Side-chain swaps in a nanobody designed against YybR

The target is the putative bacterial HTH-type transcriptional regulator YybR, modelled with this sequence: MEQEIKAEASLQGKPDTVSPDTCPVRRTLEILSGKWRSRILYELCQKPSYRFGELKKAIPKITNTMLTSTLRDLEELGIVTREQFNEIPPHVEYSLTDKGRALFPIFVEMAKWGEAYL

The starting nanobody, numbered sequentially rather than by an antibody scheme, is: QVQLVESGGGSVQAGGSLRLSCAASGNLSSIRGVGWFRQAPGKEREGVAALNTGDGITYYADSVKGRFTVSLDNAKNTVYLQMNSLKPEDTALYYCAADYLGYLEDFGNERIWAYWGQGTQVTVSA

Modelled complex:
Amino acid sequence: MEQEIKAEASLQGKPDTVSPDTCPVRRTLEILSGKWRSRILYELCQKPSYRFGELKKAIPKITNTMLTSTLRDLEELGIVTREQFNEIPPHVEYSLTDKGRALFPIFVEMAKWGEAYL
Amino acid sequence: QVQLVESGGGSVQAGGSLRLSCAASGNLSSIRGVGWFRQAPGKEREGVAALNTGDGITYYADSVKGRFTVSLDNAKNTVYLQMNSLKPEDTALYYCAADYLGYLEDFGNERIWAYWGQGTQVTVSA
Repeated sequence: MEQEIKAEASLQGKPDTVSPDTCPVRRTLEILSGKWRSRILYELCQKPSYRFGELKKAIPKITNTMLTSTLRDLEELGIVTREQFNEIPPHVEYSLTDKGRALFPIFVEMAKWGEAYL
Repeated sequence: QVQLVESGGGSVQAGGSLRLSCAASGNLSSIRGVGWFRQAPGKEREGVAALNTGDGITYYADSVKGRFTVSLDNAKNTVYLQMNSLKPEDTALYYCAADYLGYLEDFGNERIWAYWGQGTQVTVSA
């Protein structure tokens, strides 16, 4: 009996065989998901840096605990950086990293979609 | 949708001045940045100036700093670029742009700008 027919070739695997856990779109959406994460990222996209109190004022319904933990999560993801300025009095500022700023074109396309459909 | 229409381009001798205008219309309520780009023949488009509509902070390319001023007339929804002490190197097609994001330290990154005008030509002769 002759050998079975070879499957059609593909470069990296077919789209319908890609695990959802490895899909870059899904992984990106998970980074952006969460009650406060998108709201905080939106604010961080509006100017170069923020003090904690400025973010709290911009998002009045967020608690200090939730703002702190969400900023820490974004820091651990490499999206946000925290910088302490050793002046008198000292202060801390939060800003986007290069990795965080690489999201800007995605946010622009999301805004265009939202303007058109929402 | 946002529409941007530039005007005020033209020809001028080196050392002269021009003021470009950009009339903005449509839903402007979420716009946080406005700015100007230019493209000289054979070169990539580059950022010239930008203005954060929320706090009024302005940004300039080093090549135009001190000579160009970006401003906004809220009553007319019009962005201006005042160009003084013009040089032949300023010859380019100038574009107005608008953005939903107020982070403008890297305003030369074209990918952050959502809306663009058609451009107005500025020609500076020696």

Every structure and binding outcome here is a computed prediction, and nothing has been measured.

Round 1 makes the swap L101F in CDR3. The starting design cannot be placed reliably on the target, so its Leu101 has no assignable contacts. The mutant looks like an improvement in predicted binding and becomes the reference, against which the next swap is judged. Phe101 rests against the target's Cys45, Phe107 and Val108, a nonpolar patch spanning two helices that a broad aromatic ring probably covers better than leucine does.

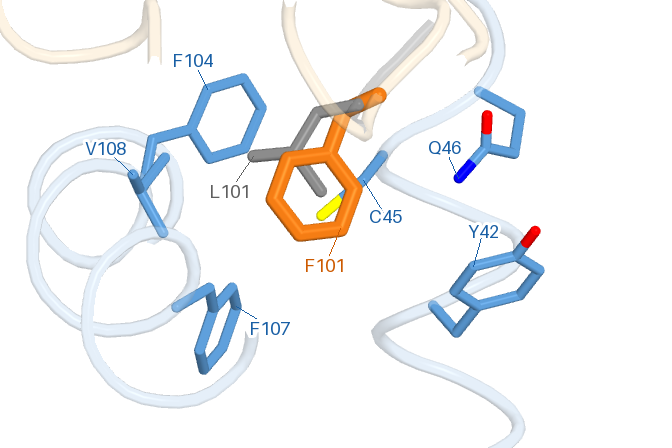
L101F beside target Cys45, Phe107 and Val108, with the old side chain gray, the new one orange and target residues blue. Dashes in these pictures mark polar contacts in a single prediction; some don't hold up in repeat predictions, and the text doesn't count them.

Round 2 tries F101V, replacing the ring that meets target Cys45, Phe107 and Val108. Checked in silico, this is a downgrade, and Phe101 stays. The valine variant has no dependable docking position. Valine is also hydrophobic, so the patch seems to require size and reach as well as nonpolar character.

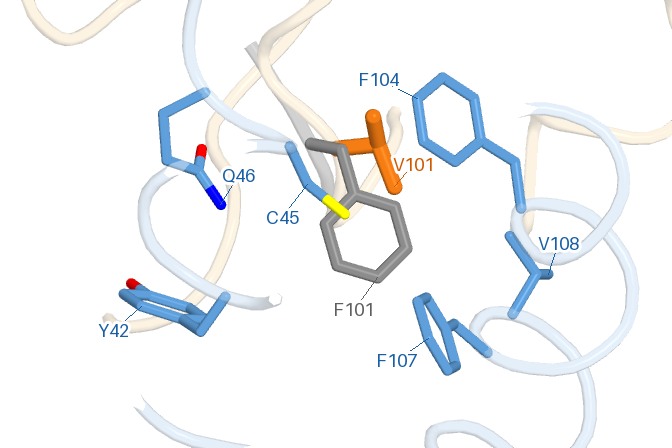
F101V with target Cys45, Phe107 and Val108.

Round 3 introduces Y103N, also in CDR3. Tyr103 forms a backbone-to-backbone hydrogen bond with target Cys45 and lies against Lys47, Pro48, Arg101 and Phe104. The swap boosts predicted binding greatly and enters the reference. Asn103 bonds through its backbone to the main chain of both Cys45 and Gln46, while touching Cys45, Lys47 and Phe104. Nearby, the binder's Gly102 gains a backbone bond to Cys45, its Asn52 bonds to the Gln46 backbone, and its Asp106 forms a salt bridge with target Arg101. The smaller side chain probably lets the loop settle against the end of the target helix, where backbone groups are free to pair.

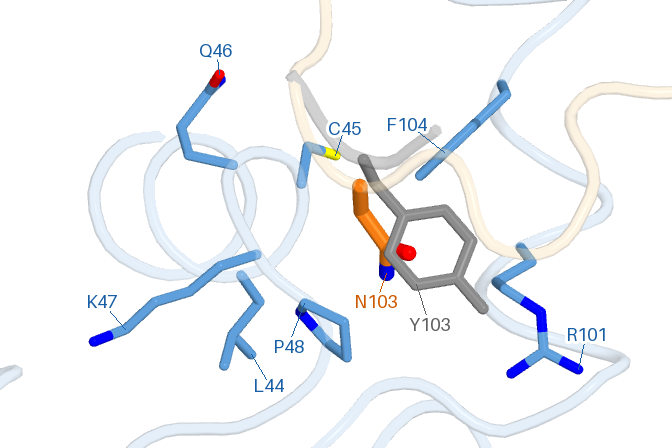
Y103N with target Cys45, Gln46, Lys47, Pro48, Arg101 and Phe104.

Round 4 combines N103Y+I112L in CDR3. Asn103 holds the backbone of target Cys45 and Gln46, and Ile112 sits against target Phe104 and Pro105. The double mutant looks like a large step backward in the prediction and is dropped. Tyr103 shifts toward Pro48 and Arg101 and lacks the Gln46 bond, and the binder's Asp106 loses its salt bridge. Leu112 keeps the contacts of isoleucine. This points toward tyrosine as the main cause, although the round does not separate the swaps.

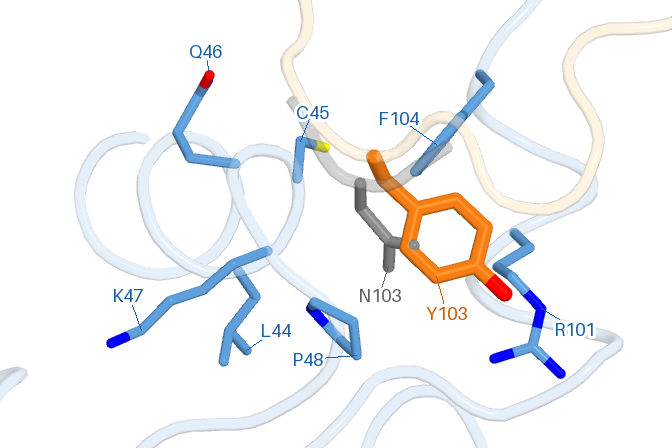
N103Y with target Cys45, Gln46, Pro48, Arg101 and Phe104.

Round 5 tests N103I, at the residue that pairs with the backbone of target Cys45 and Gln46 and touches Lys47 and Phe104. In silico it is a severe downgrade, so Asn103 remains. The model no longer settles on a trustworthy complex. Isoleucine is close to asparagine in size, but it is nonpolar and branches next to the backbone, either of which may disfavor the loop shape needed here.

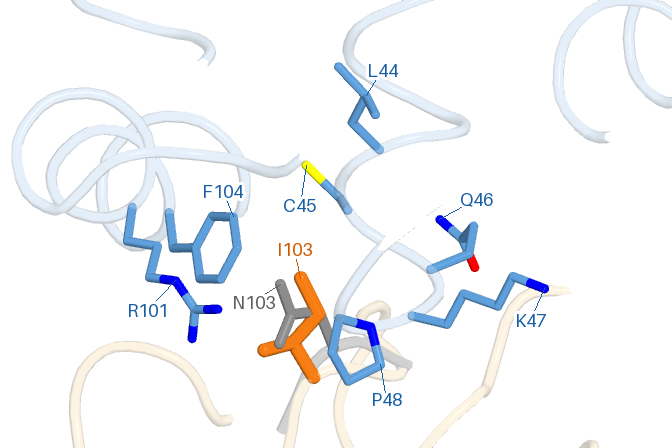
N103I with target Cys45, Gln46, Lys47 and Phe104.

Round 6 makes R111K in CDR3, where Arg111 leans on target Pro105. The swap leaves predicted binding about as it was, and the reference keeps arginine. Lys111 makes the same contact, which suggests that either long, positively charged side chain can supply it.

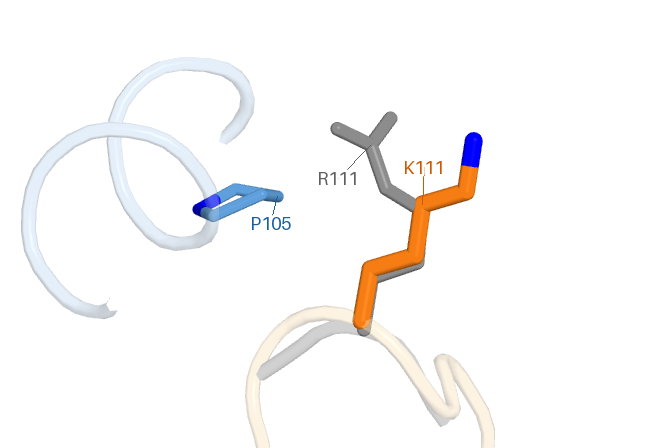
R111K with target Pro105.

Round 7 tries N103G, removing the side chain that touches target Cys45, Lys47 and Phe104. The mutant looks like a step backward in the model and is not kept. Gly103 preserves the backbone bonds to Cys45 and Gln46 but loses the packing, and the binder's Gly102 loses its bond to Cys45. Smallness alone therefore seems insufficient: asparagine probably also fills space and steadies the loop.

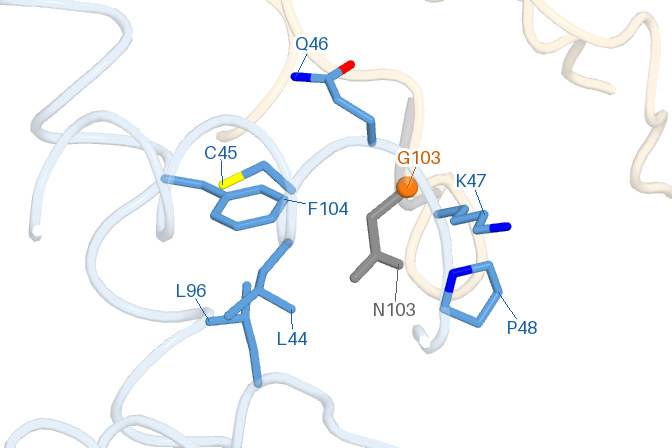
N103G with target Cys45, Gln46, Lys47 and Phe104.

Round 8 introduces Y115D at the end of CDR3, where Tyr115 hydrogen-bonds to target Glu115. The computed result is a large downgrade, and tyrosine is retained. The variant cannot be positioned with any certainty. Aspartate is much shorter, lacks the hydroxyl donor and brings negative charge toward a glutamate. Losing the ring may also unsettle the base of the loop.

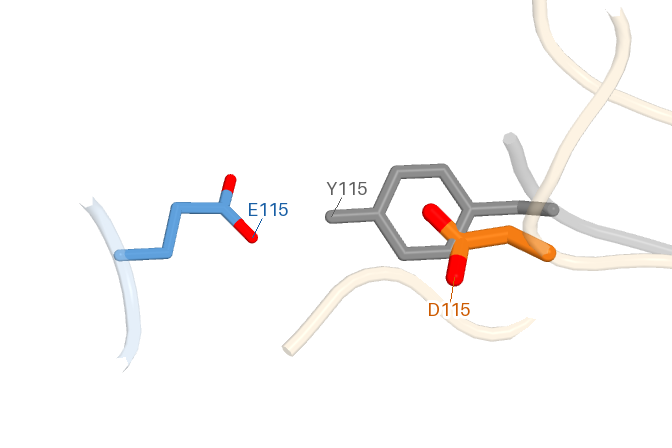
Y115D with target Glu115, the variant laid onto the earlier design's pose.

Round 9 tests N103H, again replacing the asparagine that bonds to target Cys45 and Gln46. The swap sharply reduces predicted binding and is discarded. His103 touches Cys45, Lys47, Phe104 and now Pro48, but its backbone pairs only with Cys45. As with tyrosine, a ring appears to hold the loop away from Gln46, and the added packing does not compensate.

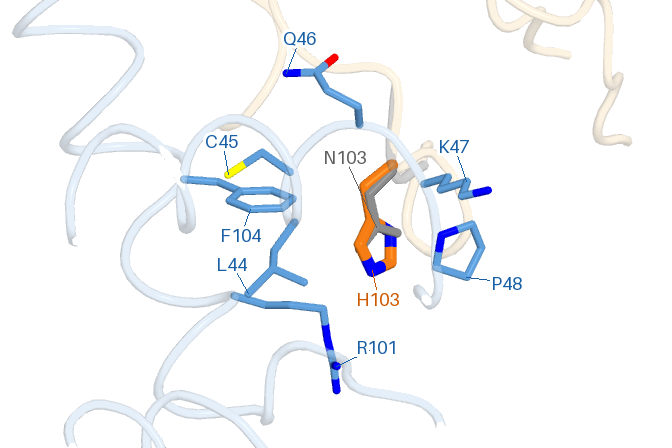
N103H with target Cys45, Gln46, Lys47, Pro48 and Phe104.

Round 10 combines I57T+I112N. Ile57, in CDR2, has no persistent contact with the target, while Ile112 meets target Phe104 and Pro105. The double mutant looks like an improvement in the prediction, and both swaps enter the reference. Thr57 likewise makes no lasting contact, and Asn112 touches only Phe104. Both swaps make the binder more polar, but the contacts do not explain the gain, and neither swap can be credited alone.

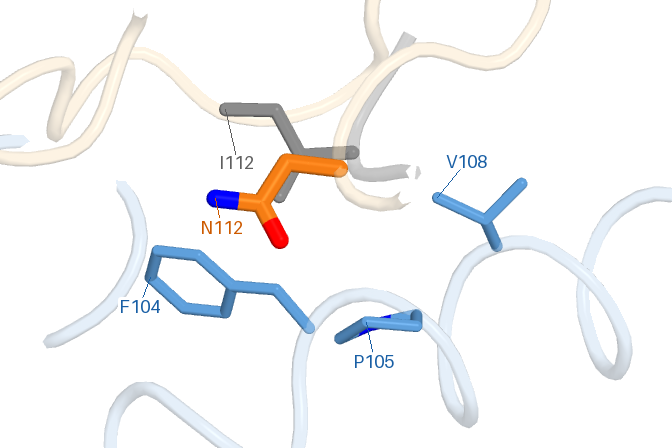
I112N with target Phe104, Pro105 and Val108.

Round 11 applies N103H to the updated reference, in which Asn103 still pairs with target Cys45 and Gln46. Checked in silico, it is a downgrade and is set aside. His103 again adds contact with Pro48 and gives up the Gln46 bond. The binder's Glu105 also loses its packing and salt bridge with target Arg101, suggesting that the disturbance spreads along the loop.

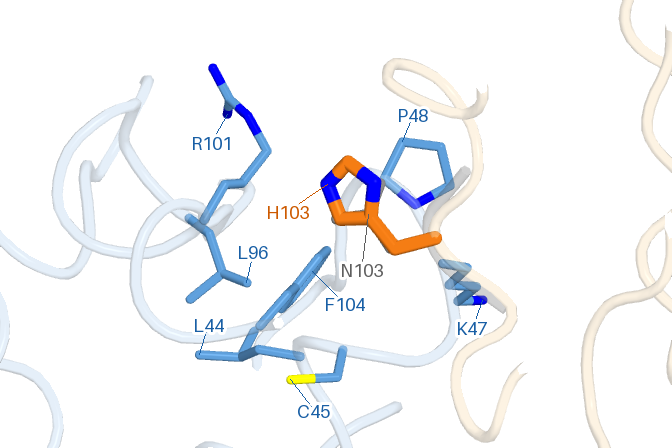
N103H with target Cys45, Lys47, Pro48, Arg101 and Phe104.

Round 12 makes N103Y by itself, replacing the asparagine seated against target Cys45, Gln46, Lys47 and Phe104. The swap reduces predicted binding, and the reference is unchanged. Tyr103 reaches Pro48, Arg101 and Phe104 but forfeits the Gln46 bond. The binder's Glu105 loses its hold on target Arg101, and its Tyr100 no longer presses against target Glu115. New contacts from binder Arg32 to target Tyr42 and from binder Phe101 to target Val108 evidently do not offset these losses. Tyrosine is thus unfavorable even without I112L, probably because of its bulk.

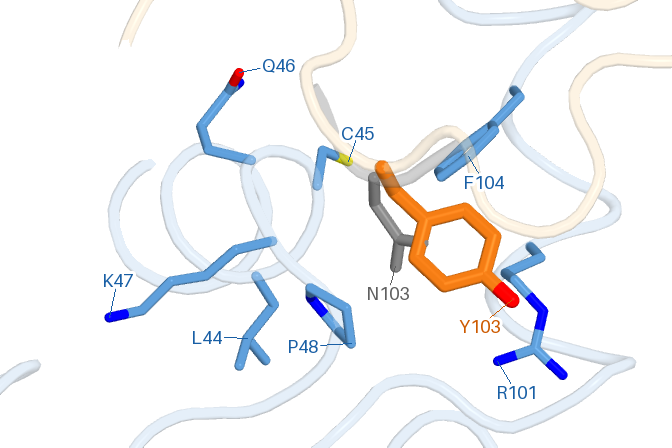
N103Y with target Cys45, Gln46, Pro48, Arg101 and Phe104.

Round 13 tries F101S. In the present reference, Phe101 nestles against target Cys45, Phe104 and Phe107. The mutant looks like a large step backward in the model and is rejected. Ser101 hydrogen-bonds to the Cys45 backbone but leaves the nonpolar patch uncovered. The binder's Asn103 gains a bond to the target's Leu44 backbone, and its Ala114 meets target Val108. However, its Gly102 and Asn103 both lose their bonds to Gln46, and its Tyr100 loses packing against Glu115. The phenylalanine ring probably anchors the loop and keeps its neighbors aligned.

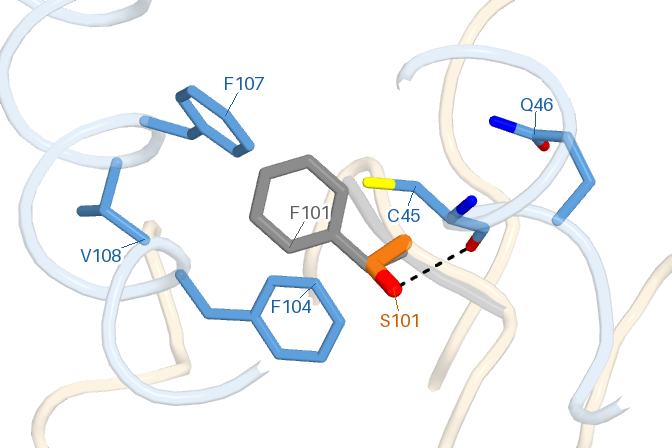
F101S with target Cys45, Gln46, Phe104 and Phe107.

Round 14 introduces Y100L in CDR3. Tyr100 lies against target Ala111 and Glu115 and hydrogen-bonds to the latter. In silico this is a downgrade, so Tyr100 stays. Leu100 only grazes Gln46 and Ala111. The binder's Asn52 also loses its bond to the Gln46 backbone, and its Glu105 loses packing against Arg101. The site seems to suit tyrosine because it offers both a flat surface for the alanine and a hydroxyl for the glutamate.

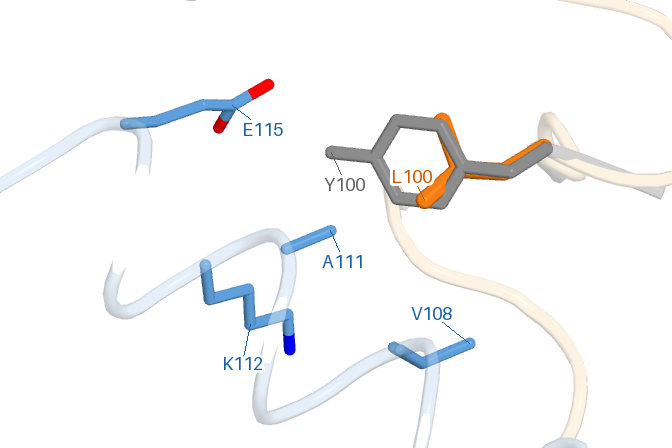
Y100L with target Ala111 and Glu115.

Round 15 makes D99S in CDR3, where Asp99 only brushes target Val108. The swap boosts predicted binding and is carried forward. Ser99 has no sustained target contact, but the binder's Phe101 now reaches Val108, while its Tyr100 and Glu105 lose packing against target Glu115 and Arg101, respectively. Removing a charge beside the nonpolar patch may help the ring settle, although these mixed changes do not establish the cause.

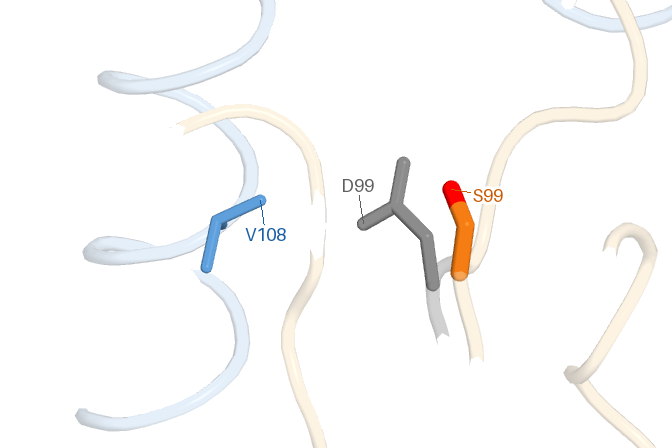
D99S with target Val108.

The best design carries I57T+D99S+L101F+Y103N+I112N. Its predicted binding is far better than that of the starting nanobody, and its interface is modelled with confidence. Its sequence is: QVQLVESGGGSVQAGGSLRLSCAASGNLSSIRGVGWFRQAPGKEREGVAALNTGDGTTYYADSVKGRFTVSLDNAKNTVYLQMNSLKPEDTALYYCAASYFGNLEDFGNERNWAYWGQGTQVTVSA

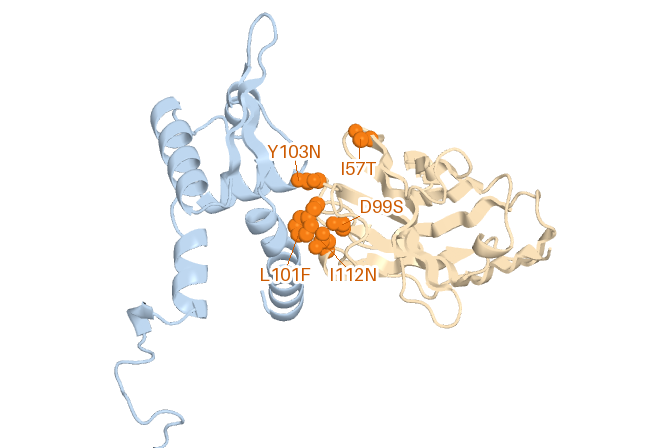
The whole final complex, with the target pale blue, the binder pale orange and side chains that differ from the start shown as orange spheres.

Against YybR, the predictions favor an interface carried mainly by CDR3. Binder position 101 calls for a large aromatic side chain, here phenylalanine, over target Cys45, Phe104, Phe107 and Val108. Position 103 favors asparagine, which provides compact packing while it and Gly102 bond to target Cys45 and Gln46 through their backbones. Tyrosines at binder positions 100 and 115 supply hydrogen bonds to target Glu115.

Around this core, the binder's Glu105 and Asp106 form salt bridges with target Arg101, and its Arg32 and Asn52 bond to target Tyr42 and the Gln46 backbone, though none of these binder residues was varied. Binder position 111 tolerates arginine or lysine. Serine is preferred to aspartate at 99, and Thr57 and Asn112 are favored as a pair. The predictions argue against smaller side chains at 101, against tyrosine, histidine, isoleucine or glycine at 103, and against leucine at 100 or aspartate at 115.